The target was a THAP4-like heme-binding beta-barrel domain-containing protein from Dictyosteliales: MNIHSNISKFAFILGKWSGKGEGIYPTIQSFKYTEEMEFTTNGKPFIAYQQKTWNDQGSPLHCESGYLRFPPNGSIEWVISEPTGVTEIYEGRVENSDNGDTIKICFKLTNIQRTPTAKAPHTTNVHRNLVYNSKNNTLSYYLDMATEKTVELTRHLEAHFEKKN

The starting binder was an antibody Fv, numbered sequentially along each chain: VH: EVQLLESGGGLVQPGGSLRLSCAASGFDTDDYYMMWVRQAPGKGLEWVSGILLILGLTVYADSVKGRFTISRDNSKNTLYLQMNSLRAEDTAVYYCAYILVSFRSVDADEIWGQGTMVTVSS VL: DIQMTQSPSTLSASVGDRVTITCRASQSISSYLAWYQQKPGKAPKLLIYKASTLQSGVPSRFSGSGSGTEFTLTISSLQPDDFATYYCQQYDSTPTFGQGTKVEIK

Predicted complex (target, then binder):
């Protein structure tokens, strides 16, 4: 695999990750779904991202795609497009853990745009967190969301992955 | 915005059948958790049945299992409750309710209909 | 099914009173409990979800507490608009309602 030097310290994320996600809603019991995330490189200084989810019957649910960018200022940028007509831009920073086994990348929404026909809800803030554990080679994903109606950041999605061979 | 209208209530004899409808307007592409809740005259609320299409799930209260069937027609944006083998204790106002379920929402909004009366009497 | 038991069944109170309604589950439901208000001839209205989270637009005099098997709805200072019937509902599994508590004017 040809890995650009700008992404080499994030090479742990490359590949396909499979696991279970959980959707958390205010007035119904949380529910589970199947999720895959794939991170790929072509030797250029960015990482391509694709995500898919489906129910227990194999029917597709939410999906999205985009890129991770690694500008010289030490931040990480995540650009995501969704089939709902929404584009999201995140700025991320690595958070150091107290032990050396965990890498956490915390992404905060900086811009969101919609096509003219894309519909609500009116998202006001999103945090996305990726947590890699080197001891067991696992990846976890956490999404917190706020809207015009639900003003406080609220845990909405959570997923736990193992690398797929 | 989603607005709900129940219909199909009325008088029916014990052992009879009735189909309730709940029409929604303002639908978009997100799925909804949809349910029926009933209230016998002068009594409390009783949850009857729910459907979450995104997961392919239908759930029924023990009191109606085997007699009632919840279903949804996406082409007409309509929730149904087929009620068979009706008993006097099924006499109630039947409400439908919708909750938006989406990967893109954390809102707790519930939308309730006005209710439709079912009377099971000989 | 999980049984929900409310107490009291009926409560008489005056404007300004502190009102407390209790709901007990037959098994642990963690914090998956909602409180509803219903007035005669109207559909129920959600007040509180996840045991203690106030629904948007609900006055701050309403509060909820509890986890596991015991839950409480509190109205800190009863107002004329609060005379109604209140229901708890668990949603940890197949949803069930309590039998209701009617709050009447004294």
């Amino acid at each position: 695999m040809n890995i650009h030097s700008n992404i080499s310290k994030f090479a742990f994320i490359l590949g396909k990750w499979s696991g279970k996600g959980e959707g958390i809603y205010p007035t119904i019991q949380s529910f589970k779904y199947t999720e895959e995330m794939e991170f790929t490189t072509n030797g250029k200084p960015f990482i391509a991202y694709q995500q898919k989810t489906w129910n227990d019957q194999g029917s597709p649910l939410h999906c999205e795609s985009g890129y991770l960018r690694f500008p010289p200022n030490g931040s990480i940028e995540w650009v995501i497009s969704e089939p709902t007509g929404v584009t999201e831009i995140y700025e991320g920073r690595v958070e150091n853990s107290d032990n050396g086994d965990t890498i956490k990348i915390c992404f905060k929404l900086t811009n969101i745009q919609r096509t003219p026909t894309a519909k609500a809800p009116h998202t006001t803030n999103v945090h996305r967190n990726l947590v890699y554990n080197s001891k067991n080679n696992t990846l976890s994903y956490y999404l917190d969301m706020a809207t015009e109606k639900t003003v406080e950041l609220t845990r909405h999605l959570e997923a736990h992955f193992e690398k797929k061979n | 915005e989603v607005q709900l209208l129940e219909s199909g209530g009325g008088l029916v004899q014990p052992g009879g059948s009735l189909r309730l409808s709940c029409a929604a307007s303002g639908f978009d592409t997100d799925d909804y958790y949809m349910m029926w809740v009933r209230q016998a005259p002068g009594k409390g609320l009783e949850w009857v049945s729910g459907i979450l299409l995104i997961l392919g799930l239908t759930v029924y209260a023990d009191s109606v299992k085997g007699r009632f069937t919840i279903s949804r027609d996406n082409s007409k944006n309509t929730l149904y409750l087929q009620m068979n083998s009706l008993r006097a204790e099924d006499t109630a106002v039947y409400y439908c309710a919708y909750i938006l379920v989406s990967f893109r929402s954390v809102d707790a909004d519930e939308i309730w209909g006005q209710g439709t009366m079912v009377t099971v009497s000989s | 099914d999980i049984q929900m038991t409310q107490s009291p069944s009926t409560l008489s109170a005056s404007v300004g009173d502190r009102v407390t309604i209790t709901c007990r589950a037959s098994q642990s439901i963690s914090s998956y409990l909602a409180w509803y208000q219903q007035k005669p001839g109207k559909a129920p209205k959600l007040l509180i979800y996840k045991a203690s989270t106030l629904q948007s637009g609900v006055p701050s005099r309403f509060s909820g507490s509890g986890s596991g098997t015991e839950f409480t709805l509190t109205i800190s200072s009863l107002q004329p608009d609060d005379f109604a019937t209140y229901y708890c509902q668990q949603y940890d599994s197949t949803p069930t309602f309590g039998q209701g508590t009617k709050v009447e004017i004294k």

Heavy-chain CDR-H3 lay against target strands carrying His62, Glu82, Met145 and His156, and reached the loop around Thr150. Both antibody chains met another target loop, Tyr25 to Gln29. All structures and outcomes here came from computer prediction, with no experimental check.

## Variant 1

Heavy-chain Y33W with S102G probably impaired binding. Heavy-chain Tyr33 had packed on target Ile28, and Ser102 had made a backbone hydrogen bond to target His156. The variant could not be placed reliably, so a crowded indole and a looser CDR-H3 were only possible explanations.

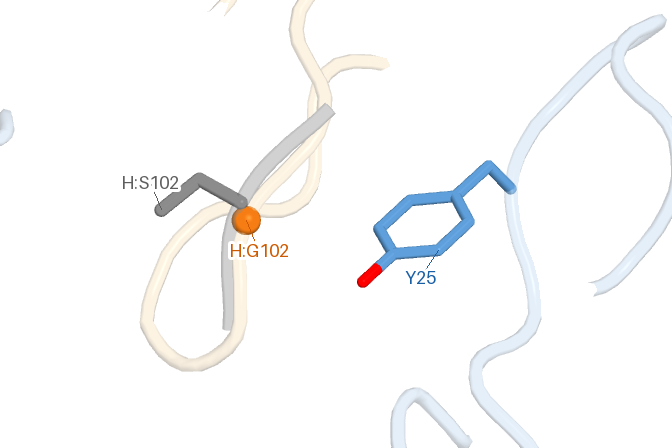
Heavy-chain S102G near target Tyr25, with the old side chain gray, the new one orange and the target blue. These views use one predicted model apiece and draw its polar contacts as dashes; some don't hold up in repeat predictions, and the text doesn't count them.

## Variant 2

The predicted effect of heavy-chain S105T and D107N, judged against the template, was weaker binding. Ser105 had bonded through its backbone to target His156, while Asp107 had hydrogen-bonded to target Thr147 and Thr150 beside Lys149. No dependable pose emerged, but a neutral amide may have suited that spot less than a carboxylate.

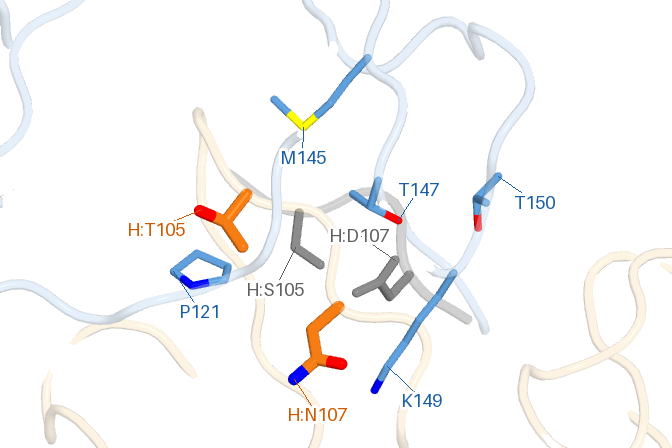
Heavy-chain D107N and S105T with target Pro121, Met145, Thr147, Lys149 and Thr150.

## Variant 3

Heavy-chain I54M with E110S likely made a poorer binder than the template. Ile54 had packed on target Leu61 and made a backbone hydrogen bond to Asn55, whereas Glu110 only grazed target Thr27. The new pose was uncertain and left the loss unexplained.

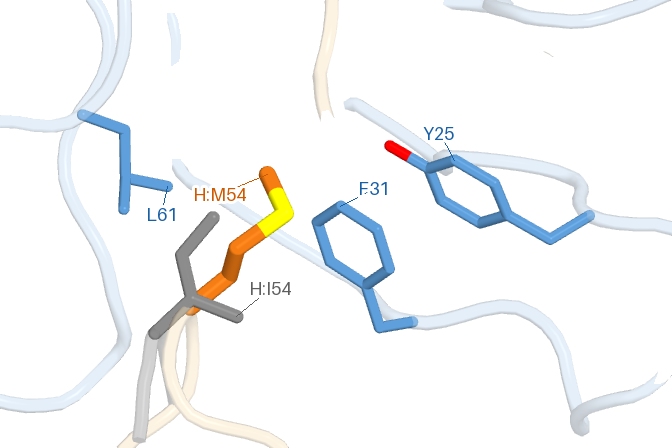
Heavy-chain I54M with target Tyr25, Phe31 and Leu61.

## Variant 4

After heavy-chain S105D and A108S, predicted binding deteriorated. These CDR-H3 positions had supplied a backbone bond to target His156 and packing on target Pro26, respectively. The model found no convincing pose; perhaps the added polarity was costly to bury.

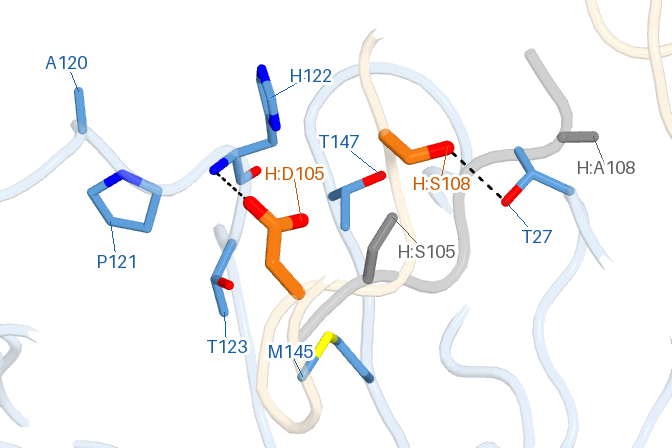
Heavy-chain S105D and A108S with target Thr27, Pro121, Met145 and Thr147.

## Variant 5

Heavy-chain I54E with R104Y was predicted to perform on par with the template, which was retained. Arg104 had formed salt bridges with target Glu82 and Glu88, close to the like-charged Arg128. Tyrosine instead hydrogen-bonded to target His62 and Glu64 and packed against residues including Leu143, Met145 and Leu157.

Glu54 lost the bond to target Asn55 and only brushed Leu61. Heavy-chain Phe103 also left target Leu61, and light-chain Asp92 lost its bond to target Gln29. Gains and losses may have cancelled.

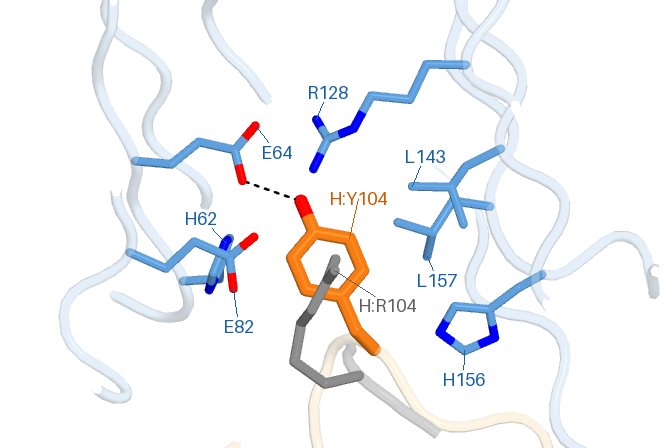
Heavy-chain R104Y with target His62, Glu64, Glu82, Arg128, Leu143 and Leu157.

## Variant 6

Heavy-chain S102R with light-chain Y49F probably weakened binding. Ser102 had bonded through its backbone to target His156, and framework Tyr49 had rested on target Pro26 and Thr27. With no trustworthy pose, arginine's bulk and the missing hydroxyl both remained suspects.

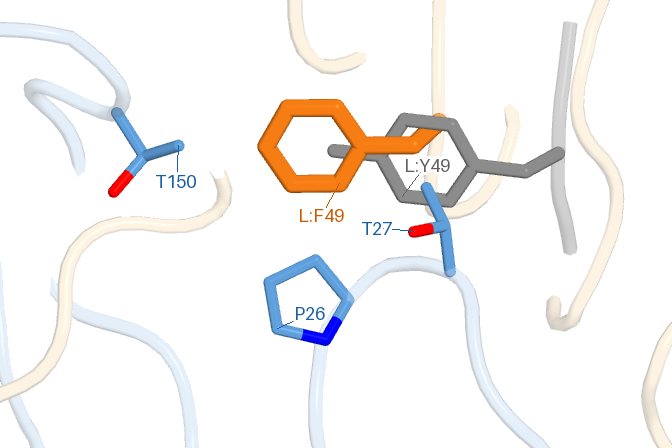
Light-chain Y49F with target Pro26, Thr27 and Thr150.

## Variant 7

The computed effect of heavy-chain Y33N and L100D was a large reduction in binding. Heavy-chain Tyr33 had covered target Ile28, and Leu100 had lightly touched target Tyr25. Smaller polar groups plausibly matched this hydrophobic surface poorly, though the variant's pose was unresolved.

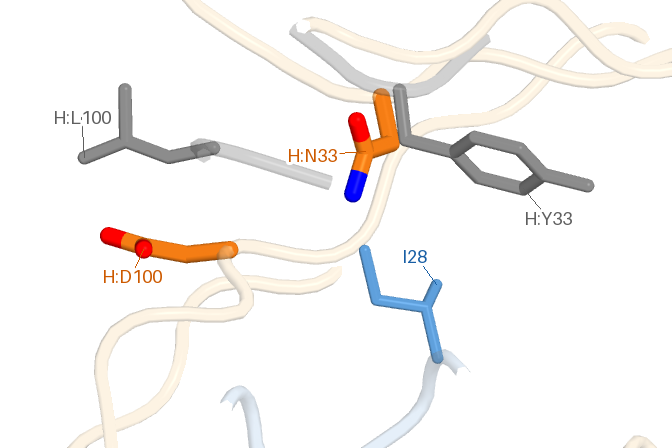
Heavy-chain Y33N and L100D near target Ile28, laid onto the template's pose.

## Variant 8

Heavy-chain D30G with S102G was likely a poorer binder than the template. Asp30 in CDR-H1 had no stable target contact, and no reliable pose resulted. Both S102G variants had now fared worse, hinting that glycine loosened the backbone facing target His156, although it was never tested alone.

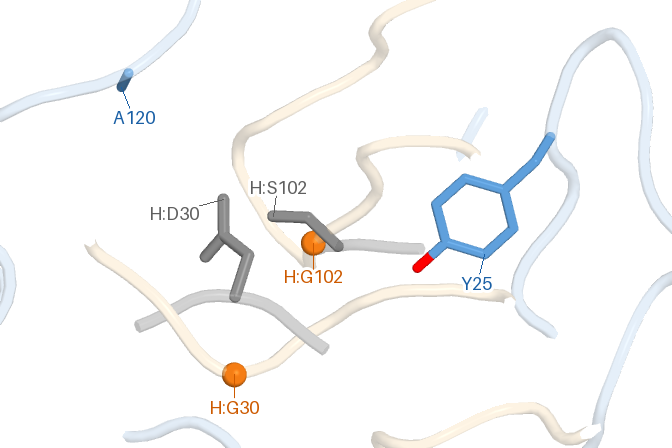
Heavy-chain S102G and D30G with target Tyr25 and Ala120.

## Variant 9

Modelled binding declined after heavy-chain S102L and R104H. Leucine added bulk where the backbone had met target His156, while the shorter, mostly neutral histidine was unlikely to replace arginine's salt bridges to target Glu82 and Glu88. The pose was too uncertain to confirm either cost.

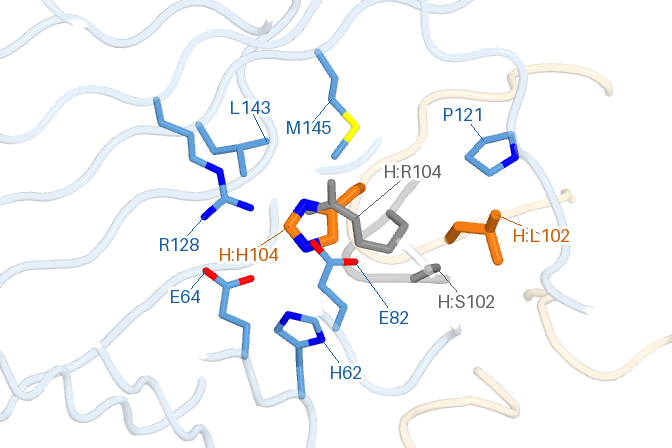
Heavy-chain R104H and S102L with target His62, Glu64, Glu82, Pro121 and Arg128.

## Variant 10

Heavy-chain I54R with light-chain P95Q was predicted to perform far better than the template, and replaced it. Arg54 kept the backbone bond to target Asn55 but gave up packing on Leu61. Light-chain Pro95 had made no lasting contact, whereas glutamine lightly touched target Thr27, Ile28 and Gln29.

Heavy-chain Ile99 gained packing on target Ile28, and light-chain Gln89 bonded to the target Thr27 backbone. Lost were the salt bridge from heavy-chain Asp109 to target Lys149, light-chain Tyr49's packing on target Thr27, and light-chain Asp92's bond to target Gln29. The target loop may have settled better between the chains, but neither mutation could be credited alone.

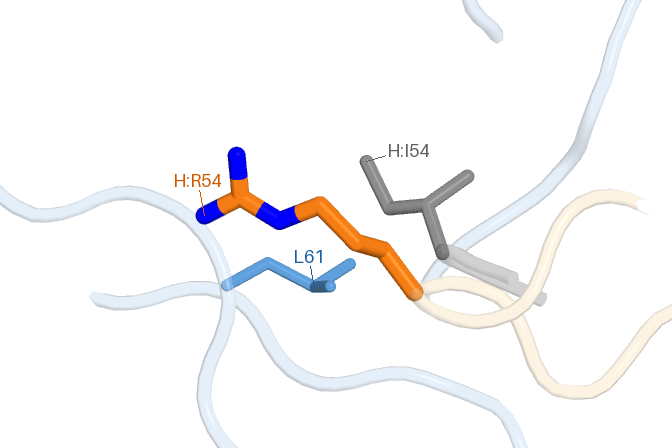
Heavy-chain I54R beside target Leu61.

## Variant 11

Heavy-chain L55I with light-chain Y32K probably made no difference to binding and was not kept. Like leucine, Ile55 packed on target Phe31 and Leu61, and it added Asn55. Light-chain position 32 traded a glancing contact with target Ile24 for one with Ser30. Heavy-chain Asp107 gained a bond to the target Thr150 backbone. Either aliphatic isomer seemed to suit position 55.

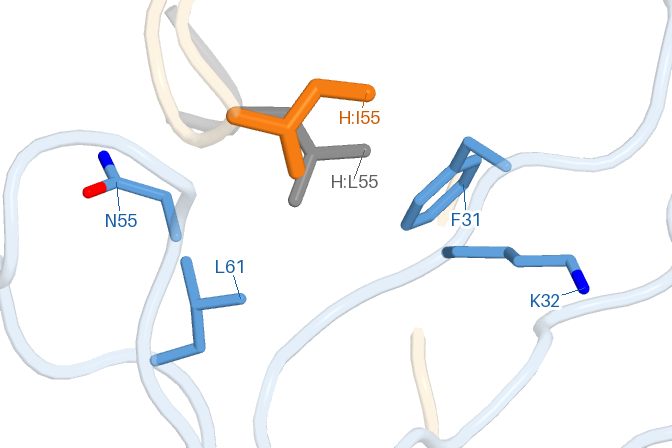
Heavy-chain L55I with target Phe31, Lys32, Asn55 and Leu61.

## Variant 12

The predicted effect of heavy-chain F103L and R104L was a steep drop in binding. Phe103 had nestled among target Tyr33, Thr53, Leu61, His62 and Leu157. In this template, Arg104 had hydrogen-bonded to target His62 and formed salt bridges with Glu64 and Glu82. No credible pose remained, presumably because leucines offered neither the broad ring nor the polar tip.

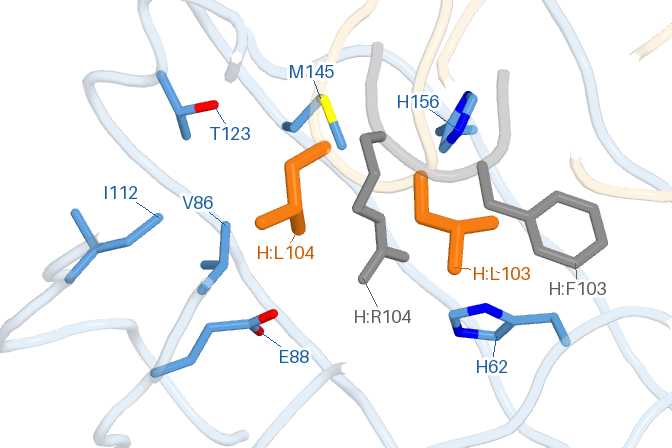
Heavy-chain R104L and F103L with target His62, Val86, Glu88, Met145 and His156.

## Variant 13

Heavy-chain M34G with D109E likely gave a better binder, and it became the template. Neither Met34 in CDR-H1 nor Asp109 in CDR-H3 had held a steady target contact in the previous template, and neither replacement did. Contacts did not explain the gain, which may have come indirectly through loop positioning.

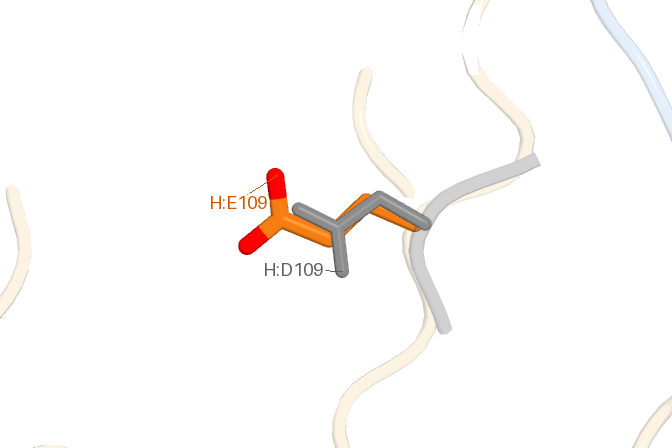
Heavy-chain D109E, with no target residue close enough to be drawn.

## Variant 14

After heavy-chain Y33F and light-chain Y49L, predicted binding deteriorated sharply. Phe33 kept target Ile28 but lost the tyrosine's contact with Phe31. Leu49 still packed on target Pro26 and added Thr27, but could not make the tyrosine's hydrogen bond to Thr150.

Heavy-chain Glu110 and light-chain Leu46 and Gln89 all lost their interactions with target Thr27. New contacts from heavy-chain Ile99 to target Thr27 and Asp107 to the target Thr150 backbone apparently did not compensate.

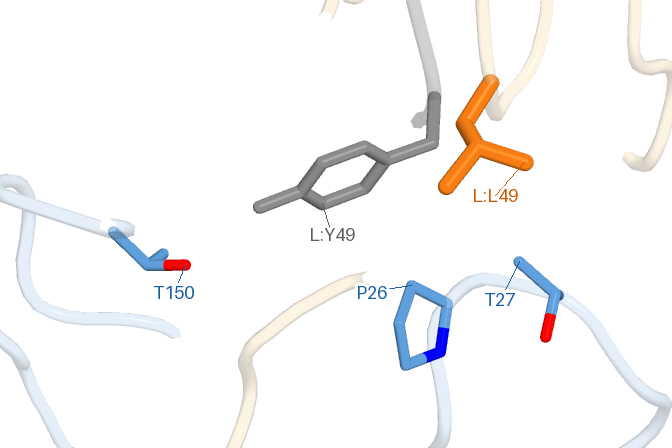
Light-chain Y49L with target Pro26, Thr27 and Thr150.

## Variant 15

Heavy-chain G56I with V106M was predicted to match the template, which stayed. Ile56 packed on target Asn55 and Gln57, which glycine had only skimmed. Met106 occupied valine's patch of target Met145, Thr150, Thr154 and His156. Extra hydrophobic bulk seemed tolerated without being rewarded.

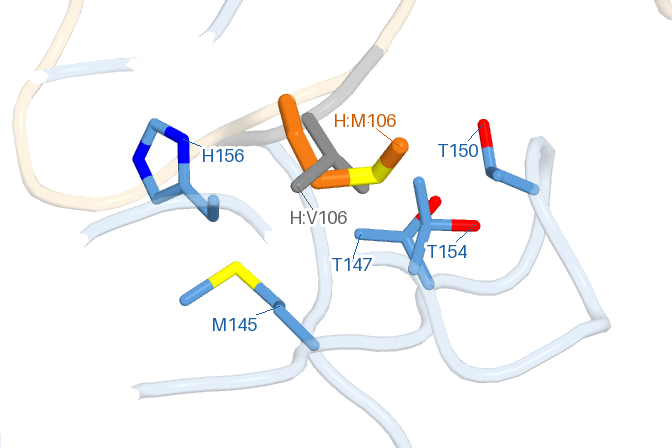
Heavy-chain V106M with target Met145, Thr147, Thr150, Thr154 and His156.

## Variant 16

Heavy-chain I99V with light-chain Y91D probably impaired binding severely. Val99 retained target Ile28. Asp91 kept target Thr27 and Ile28 and added a backbone bond to Gln29, but lost the tyrosine's packing on Pro26.

Heavy-chain Val101 and light-chain Tyr49 and Lys50 picked up contacts on that loop. However, heavy-chain Tyr33 and Leu57 left target Phe31, and heavy-chain Arg54 lost target Asn55. Replacing a ring with a small charged group may have shifted the fit, though I99V could have contributed.

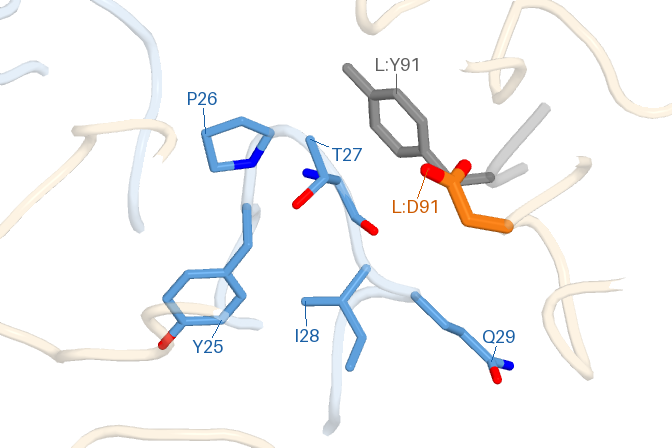
Light-chain Y91D with target Tyr25, Pro26, Thr27, Ile28 and Gln29.

## The final design

Variant 13 was best overall, carrying heavy-chain M34G, I54R and D109E and light-chain P95Q. Its interface was modelled confidently, and it was predicted to bind far better than the start: VH: EVQLLESGGGLVQPGGSLRLSCAASGFDTDDYYGMWVRQAPGKGLEWVSGILLRLGLTVYADSVKGRFTISRDNSKNTLYLQMNSLRAEDTAVYYCAYILVSFRSVDAEEIWGQGTMVTVSS VL: DIQMTQSPSTLSASVGDRVTITCRASQSISSYLAWYQQKPGKAPKLLIYKASTLQSGVPSRFSGSGSGTEFTLTISSLQPDDFATYYCQQYDSTQTFGQGTKVEIK

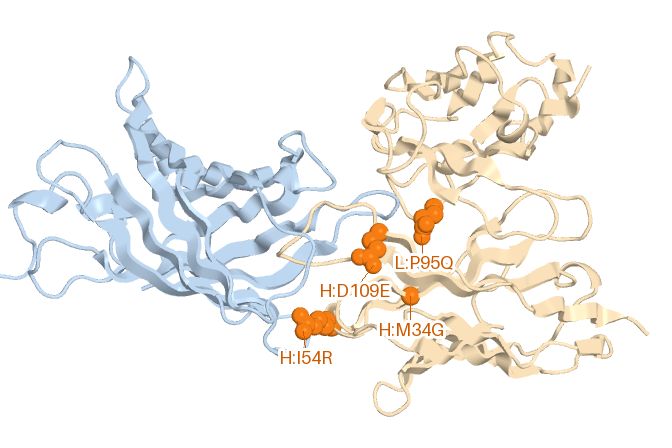
The final complex, with the target pale blue, the binder pale orange and the changed side chains as orange spheres.

The predictions favored enclosing the target's Tyr25 to Phe31 stretch with aromatics at heavy-chain 33 and light-chain 49 and 91, supported by aliphatics at heavy-chain 52, 55, 57, 99 and 101. Target Thr27 took hydrogen bonds from heavy-chain Glu110 and light-chain Gln89 and Gln95. Heavy-chain Arg54, which arrived with Gln95, held target Asn55 through a backbone bond.

In heavy-chain CDR-H3, they favored serines at 102 and 105 with backbones bonded to target His156, an aromatic at 103, a hydrophobic group at 106, and aspartate at 107 facing target Thr147 and Thr150. Position 104 suited a long side chain with a polar tip, arginine or possibly tyrosine, near the target's glutamates.

Since all mutations came in pairs, individual blame stayed uncertain. Still, the predictions argued against replacing those three tyrosines, shortening heavy-chain Phe103 and Arg104, putting glycine or bulk at heavy-chain 102, or adding charge against the hydrophobic faces of the target's Tyr25 to Ile28 loop.